The starting design was a 124-residue nanobody set against a tail assembly chaperone from Fulvitalea axinellae, or possibly one domain of that protein. The structures here were all computed, and every verdict on binding is a prediction drawn from a modeled interface, with nothing measured.

Target sequence: MADKTGNKDAEAQEFKVPKACEADVRAWKEKHGKVKYLDMDGKALFFRMPTRQEMAAAENLAEDENGRMDSYKKAEKLFVDCFLGGELTLEQVLDDVEVYMAVTEYCLFRLVERKNVSWGSC

Starting nanobody: QVQLQESGGGLVQTGGSLRLSCKASGRTSDIIAMAWSRQAPGKQREFVASIRWSDGGTYYSGSVKGRFTVSRDNAKETVYLQMNDLKPEDSAVYYCAALVERRVGDLVRLYSYWGRGTQVTVSS

The two are predicted to dock like this:
Amino acid sequence: MADKTGNKDAEAQEFKVPKACEADVRAWKEKHGKVKYLDMDGKALFFRMPTRQEMAAAENLAEDENGRMDSYKKAEKLFVDCFLGGELTLEQVLDDVEVYMAVTEYCLFRLVERKNVSWGSC
Amino acid sequence: QVQLQESGGGLVQTGGSLRLSCKASGRTSDIIAMAWSRQAPGKQREFVASIRWSDGGTYYSGSVKGRFTVSRDNAKETVYLQMNDLKPEDSAVYYCAALVERRVGDLVRLYSYWGRGTQVTVSS
Repeated sequence: MADKTGNKDAEAQEFKVPKACEADVRAWKEKHGKVKYLDMDGKALFFRMPTRQEMAAAENLAEDENGRMDSYKKAEKLFVDCFLGGELTLEQVLDDVEVYMAVTEYCLFRLVERKNVSWGSC
Repeated sequence: QVQLQESGGGLVQTGGSLRLSCKASGRTSDIIAMAWSRQAPGKQREFVASIRWSDGGTYYSGSVKGRFTVSRDNAKETVYLQMNDLKPEDSAVYYCAALVERRVGDLVRLYSYWGRGTQVTVSS
């Protein structure tokens, strides 16, 4: 496969932390424990896990007075709370709609993900 | 490896309506969201609307909320932008974008793909 982009990720064994981020990631792991990462168009972005209180706060923020959920409000709250840094700044993420869409999807459905093993599908 | 083709642009009078379409082709099974953006001459590209595959959630910029509706054809990899009550300020090239996911274990990689755009011109 002569792919120069991130298409090798389906075959990849291990994510390589960019050299510029190695010290920060080590410090984040020491401070927060589990550090999760997102590769957005070749840019590494790092997140800590949200606390139960942060999850509840994001849920409460997202729910309007009629009980309807604004998933972008939830996603943005989780993003601001959990984003540690990486190859883009918080402002760069917020100012670029394509990055913002990716990061919000990640925060909603990938950062805290239920494992399917307990559901028993074969 | 996703290709996007916008269509439905054209010339319309103020107050009129247009419906844009964007068809995704290629490796479309990993698309997780699609969006519309627009760029007018001399201005930065701006977000218009998006729709998420996972829950059907939609999001609109303030300038189009209430006038534009983004939707998805569940049977096809096609999204639409219904534009009502058009104003001269809506004149722009409208671009479709798709967000594609690749995963291996805990590694999540996201890629954005963009179409070539379709011109919308609203005359006064």

Residues are numbered sequentially along each chain, without an antibody numbering scheme. The nanobody laid its CDR3 along a target strand, where V108 and L110 made backbone hydrogen bonds to the target's D39 and, for L110, D41. The rest of the binding surface mostly faced a helical stretch running from target V97 to R110. There the binder's L99 touched M101 and A102, its R52 formed a salt bridge with E105, and its E101 formed another with R110.

Each trial was built on the template, meaning the best design up to that point, and compared with it.

## Trial 1: R27E/V108L

R27, in CDR1, had no steady contact with the target. V108, in CDR3, rested against target L38 and Y106 while its backbone bonded to D39.

In this binder, R27E/V108L reduced predicted binding. The variant could not be placed confidently, so there were no new contacts to read. Valine branches close to the backbone and suits strand pairing, which the longer leucine may have disturbed, but the charge reversal at 27 could also have contributed.

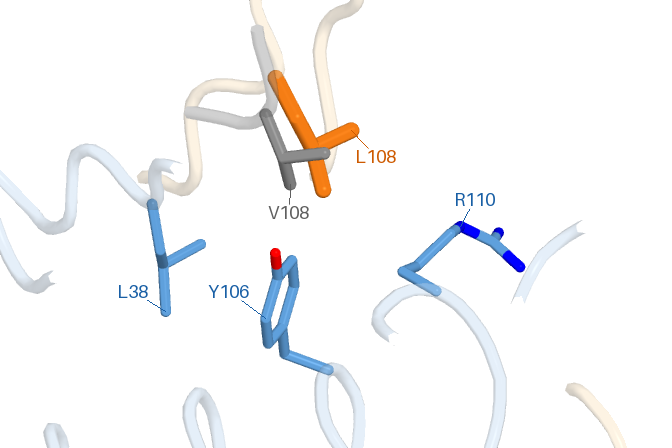
V108L beside target L38, Y106 and R110, with the old side chain in gray, the new one in orange and target residues in blue. The close-ups each come from a single predicted structure, whose polar contacts are dashed; the discussion ignores those that don't recur across predictions.

## Trial 2: I32T/S50I/D106N

I32, in CDR1, leaned on target E105, and S50, in CDR2, hydrogen-bonded to target Y72. D106, in CDR3, only grazed target Y37.

Predicted binding after I32T/S50I/D106N was weaker. Again no reliable pose emerged. The mutations shrank a nonpolar side chain, removed a hydrogen-bonding hydroxyl and neutralized a charge all at once, and their effects could not be separated.

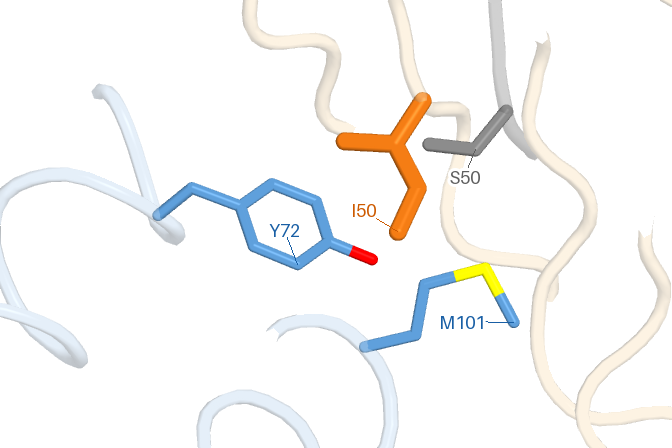
S50I with target Y72 and M101.

## Trial 3: S54D/Y111K

S54, in CDR2, sat against target F109. Y111, in CDR3, made only glancing contact with target N7 and D41.

The binder's computed affinity following S54D/Y111K increased relative to the template, and this variant became the new template. D54 formed a salt bridge with target R110, although it also came close to the like-charged E105. K111 merely brushed target D41, and framework F47 picked up target M101. The salt bridge is a plausible source of the gain, but neither mutation was tried alone.

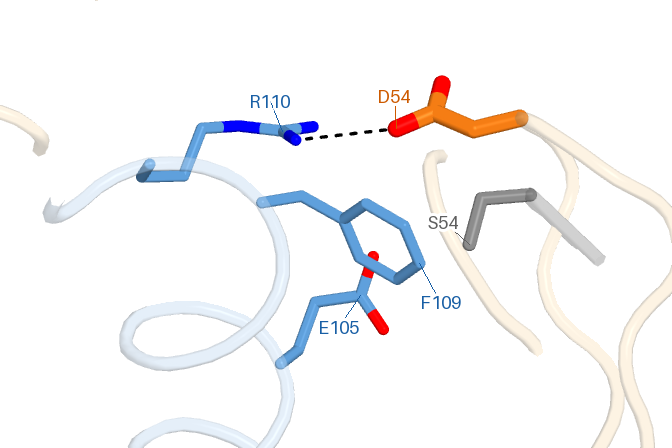
S54D among target E105, F109 and R110.

## Trial 4: S112G

S112, near the end of CDR3, hydrogen-bonded to target D41 through both its backbone and its side chain.

The binder with S112G was predicted to underperform the template by a wide margin. G112 hardly reached target M40 and D41, and both hydrogen bonds were gone. The binder's I32 also left target E105, and a new salt bridge from K111 to target D41 did not compensate. Glycine has no side chain and makes a backbone more flexible, so it probably loosened this end of the loop.

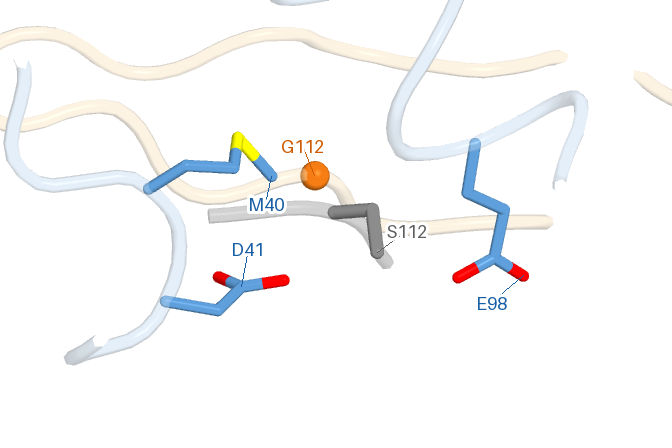
S112G near target M40, D41 and E98.

## Trial 5: A33V/R102F/V108D

A33, in CDR1, lightly touched target E105, and R102, in CDR3, had no lasting partner. V108 still lay against target L38 and Y106, with its backbone bonded to D39.

A33V/R102F/V108D lowered this binder's predicted affinity. V33 now pressed on target E105, though I32 lost that contact, and F102 reached target D9. D108 made backbone bonds to target Y37 and D39 and stayed against Y106, but it no longer packed on L38. Putting a charge in that nonpolar spot may have been costly even with the strand pairing intact, though the other mutations could share the blame.

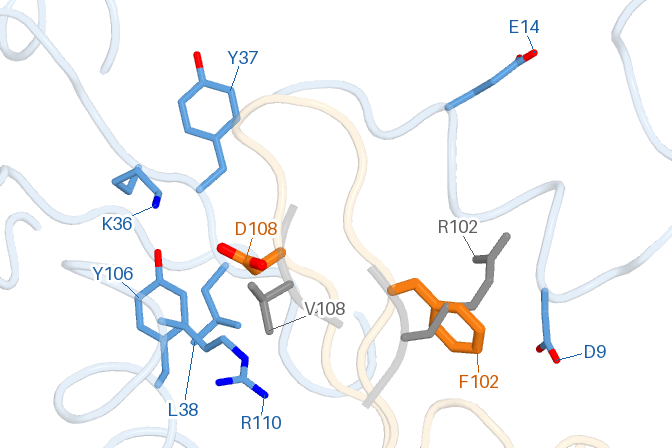
V108D and R102F with target D9, E14, K36, Y37, L38, Y106 and R110.

## Trial 6: L99Y/E101K/V108A

All three sites were in CDR3. L99 nestled against target M40, A102 and E105, E101 formed a salt bridge with target R110, and V108 covered target L38 and Y106.

Modeled binding after L99Y/E101K/V108A was much weaker, and no trustworthy pose was found. Each mutation carried a risk. Tyrosine could crowd the space at 99, lysine would put a positive charge beside target R110, and alanine would cover less of the nonpolar patch.

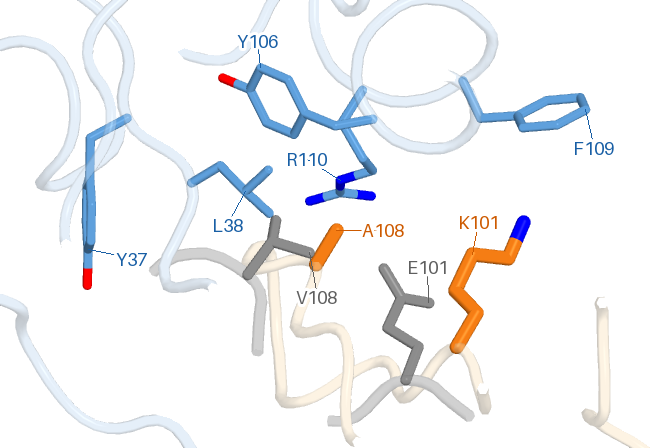
V108A and E101K with target Y37, L38, Y106, F109 and R110.

## Trial 7: R102F/V108Y

This pair again replaced R102, which had no stable contact, and V108, which sat on target L38 and Y106.

With the template as reference, predicted affinity following R102F/V108Y decreased. F102 lay against target E11. Y108 kept the backbone bond to target D39, touched Y106 and R110, and hydrogen-bonded to E113, but it gave up L38. Framework R45 also lost a salt bridge with target E98. Losing L38 echoed trial 5 and suggests that valine fitted this spot better, although both variants also carried R102F.

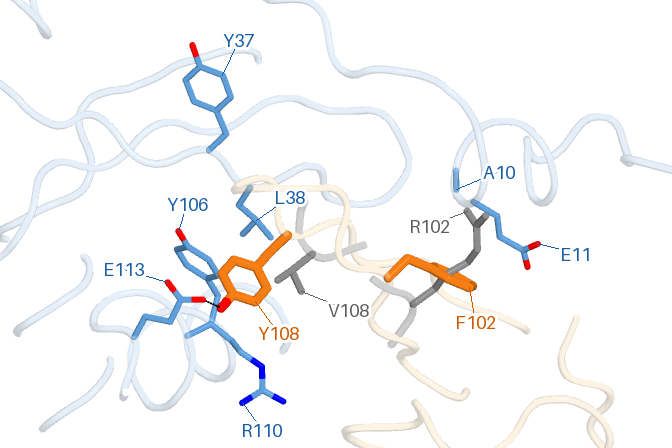
V108Y and R102F with target A10, E11, Y37, L38, Y106, R110 and E113.

## Trial 8: R52S/E101I/R103N

In the template, CDR2's R52 rested on target F109. In CDR3, E101 paired with target R110, while R103 sat near that same positive charge.

The binder with R52S/E101I/R103N fell short of the template in predicted binding. The pose shifted, with S52 hydrogen-bonding to target E105, I101 touching F109 and N103 scarcely meeting R110. The binder's A33 and L110 gained contacts with target E105 and M40, respectively. Losing the salt bridge at 101 and the long side chain at 52 may have outweighed any relief from repulsion at 103.

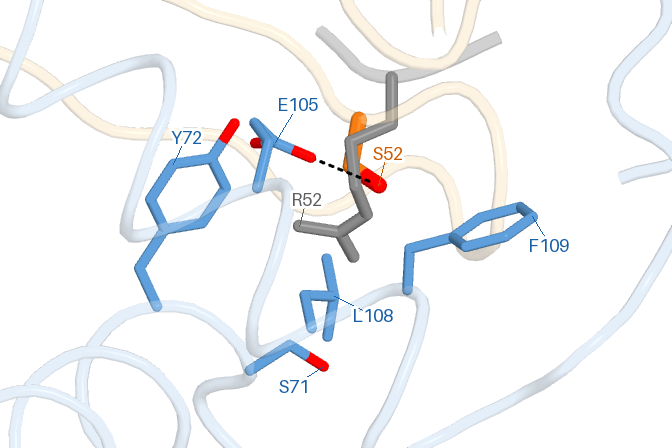
R52S with target S71, Y72, E105, L108 and F109.

## Trial 9: S112Y

This trial returned to S112 and its backbone and side-chain hydrogen bonds to target D41.

In this binder, S112Y greatly boosted predicted binding, and the variant took over as the template. Y112 kept the backbone bond to target D41, packed against M40 and E98, and hydrogen-bonded to the backbone of E98. Elsewhere, the binder's S37 bonded to target E98, R52 bonded to Y72, and Y59 met M101, which A35 no longer touched.

Tyrosine seems to have bridged the target's strand and helix, with a ring to fill the gap and a hydroxyl to fasten its far end. Together with S112G, this suggests that serine's side-chain bond was replaceable, provided the backbone bond survived and the new residue offered something in return.

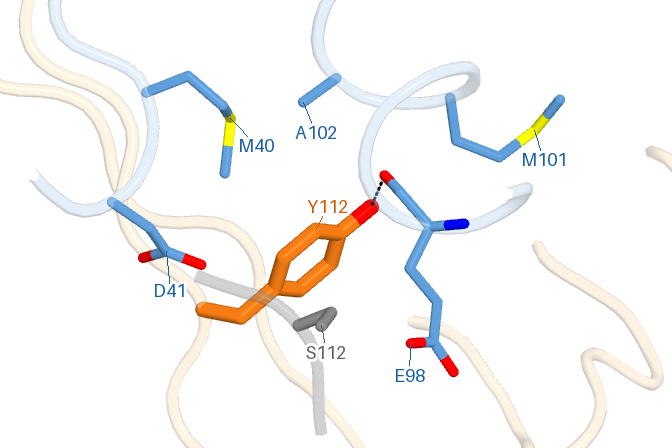
S112Y among target M40, D41, E98, M101 and A102.

## Trial 10: S50R

By now S50, in CDR2, was only just in reach of target Y72 and M101.

Computed binding after S50R was about the same, so the template was kept. R50 hydrogen-bonded to target Y72, lay against M101 and formed a salt bridge with E105. The binder's R52 also paired with E105, and Y112 reached target A102. However, R52 lost its hydrogen bonds to target S71 and Y72, and I32 came off E105. The gains and losses may simply have canceled.

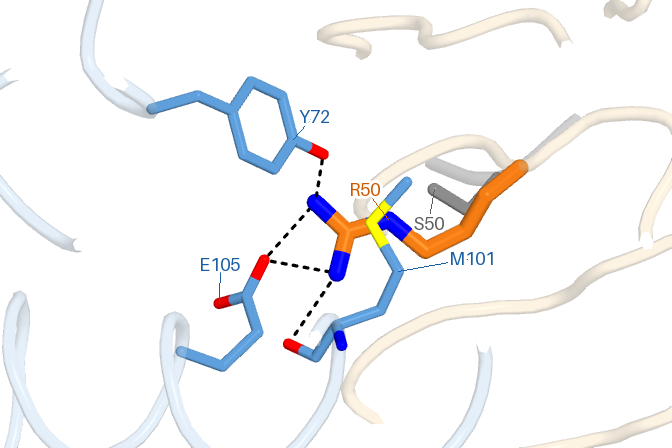
S50R with target Y72, M101 and E105.

## Trial 11: S50F/R103K/L107I

S50 still made only faint contact with target Y72 and M101. In CDR3, R103 lay near the like-charged target R110, and L107 rested on target F15 and Y37.

Predicted affinity following S50F/R103K/L107I rose above that of the template, which this variant then replaced. F50 packed against target M101 and E105, while K103 and I107 had the same neighbors as their predecessors. The binder's F47 gained target E98, Y112 gained A102, and R52 formed a salt bridge with E105. D54 moved away from E105, I32 lost it too, and R52 dropped its bond to target S71.

An aromatic ring suits a methionine surface, so F50 is an appealing explanation. Still, the two conservative mutations came with it and may have helped.

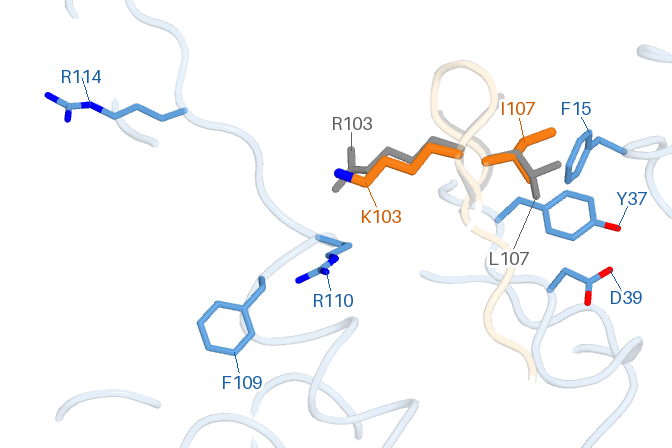
L107I and R103K with target F15, Y37, D39, F109, R110 and R114.

## Trial 12: R52Q/L99D/E101R

R52 now lay across target E105 and F109, forming a salt bridge with the glutamate. L99 touched target A102, and E101 remained paired with target R110.

The binder with R52Q/L99D/E101R was expected to bind far less well than the template, and it had no dependable pose. The mutations removed the charges behind two salt bridges, set an arginine opposite target R110 and put an acid in a nonpolar site. Any of these could have been damaging.

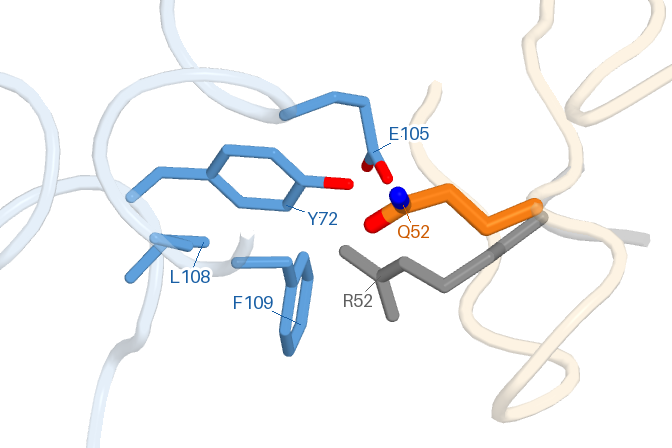
R52Q with target Y72, E105, L108 and F109, the two designs superposed.

## Trial 13: L99F

Here only L99 changed, at the base of CDR3, where it sat against target A102.

L99F sharply reduced predicted binding in this design. F99 met target E105 and Y106 instead, and the whole pose shifted. The binder's F47 moved from target V97 and E98 to Y72, R45 reached M101, F50 reached F109, and S37 lost its bond to E98. The space over the small alanine was probably too tight for a ring, which would also fit the result with L99Y in trial 6.

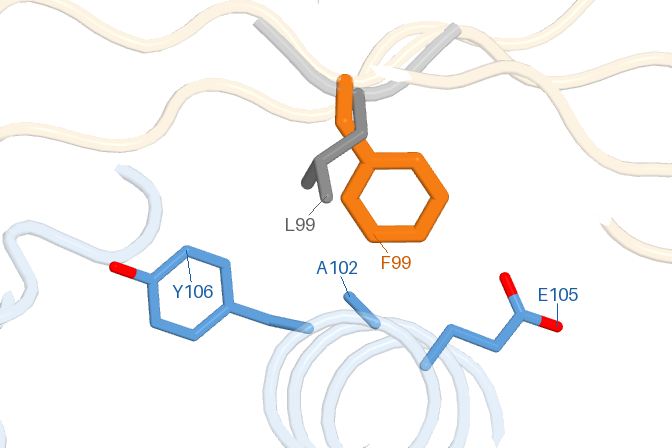
L99F with target A102, E105 and Y106, the two designs superposed.

## Trial 14: Y59L/K111R

Y59, in CDR2, lay against target Y72 and M101, while K111, in CDR3, skimmed target D41.

Binding after Y59L/K111R was predicted to be weaker. L59 kept both neighbors, and R111 touched target D41 and formed a salt bridge with D39. The binder's I32 and R52 regained target E105 and S71, respectively. On the other hand, F47 lost target E98, F50 lost E105, and D54 drew near E105 again. These mixed changes do not clearly explain the decline.

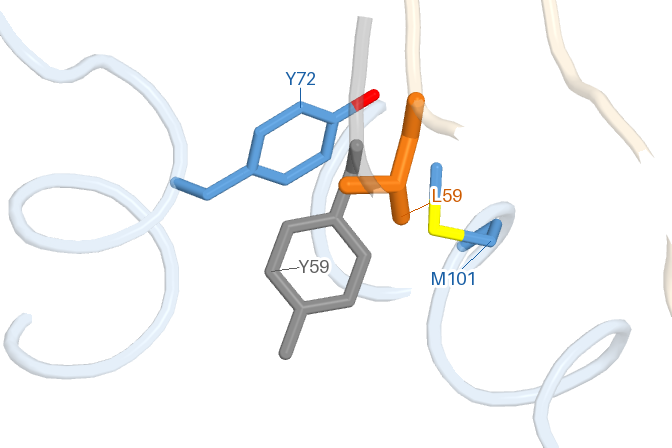
Y59L with target Y72 and M101.

## Trial 15: R109L/L110T

R109, in CDR3, touched target E14, F15 and D39, with a salt bridge to E14. Its neighbor L110 packed against target L38 and A102 and made backbone bonds to D39 and D41.

Modeled affinity following R109L/L110T dropped far below that of the template, and the variant could not be positioned with confidence. Removing a salt bridge while putting a smaller, polar residue in a nonpolar site may have undermined the strand pairing, but the two effects were not isolated.

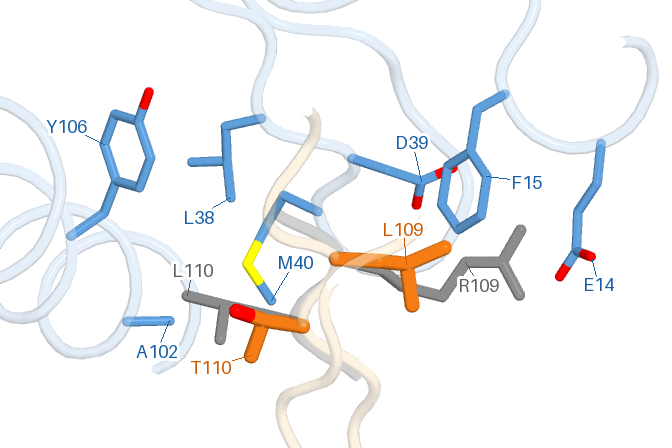
L110T and R109L with target E14, F15, L38, D39, M40, A102 and Y106, the two designs superposed.

## The final design

The best design came from trial 11 and carried S50F/S54D/R103K/L107I/Y111K/S112Y. It had a confidently modeled interface and was predicted to bind far better than the starting nanobody.

Final nanobody: QVQLQESGGGLVQTGGSLRLSCKASGRTSDIIAMAWSRQAPGKQREFVAFIRWDDGGTYYSGSVKGRFTVSRDNAKETVYLQMNDLKPEDSAVYYCAALVERKVGDIVRLKYYWGRGTQVTVSS

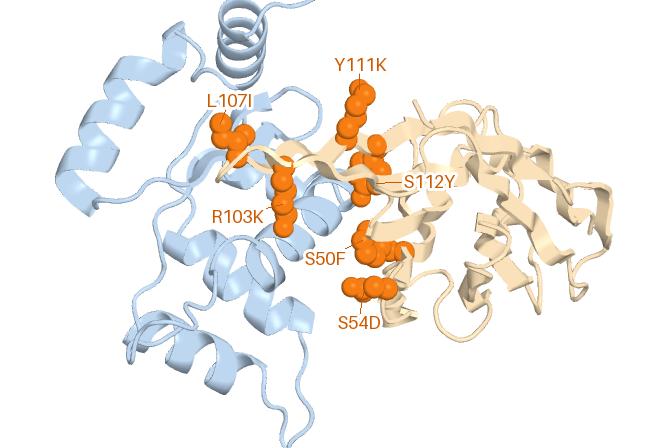
The final complex, with the target in pale blue, the binder in pale orange and the side chains that differ from the start as orange spheres.

## What this target wants from a binder

The predictions favor a CDR3 that pairs with the target's backbone from Y37 to D41, with nonpolar side chains on either side. In the final design, I107 met target F15 and Y37, V108 covered L38 and Y106, and L110 covered L38 and A102. The clearest single-mutation evidence favors tyrosine at binder position 112, linking target M40 and D41 to the helix at E98, and leucine over phenylalanine at 99.

Along that helix, the models favor aromatic residues at binder positions 47, 50 and 59 around target M101. They also favor matched charges, with R45 and R52 facing target E98 and E105, E101 facing R110, and R109 facing E14. Most of this support came from modeled contacts and combined mutations, so it is less certain.

The predictions argue against glycine at binder position 112 and a ring at 99. Every variant that replaced V108 or E101 also fared worse, as did the one that replaced R109 and L110, though each had several mutations. An extra salt bridge, as with R50 or R111, did not guarantee better predicted binding when other contacts were lost along the way.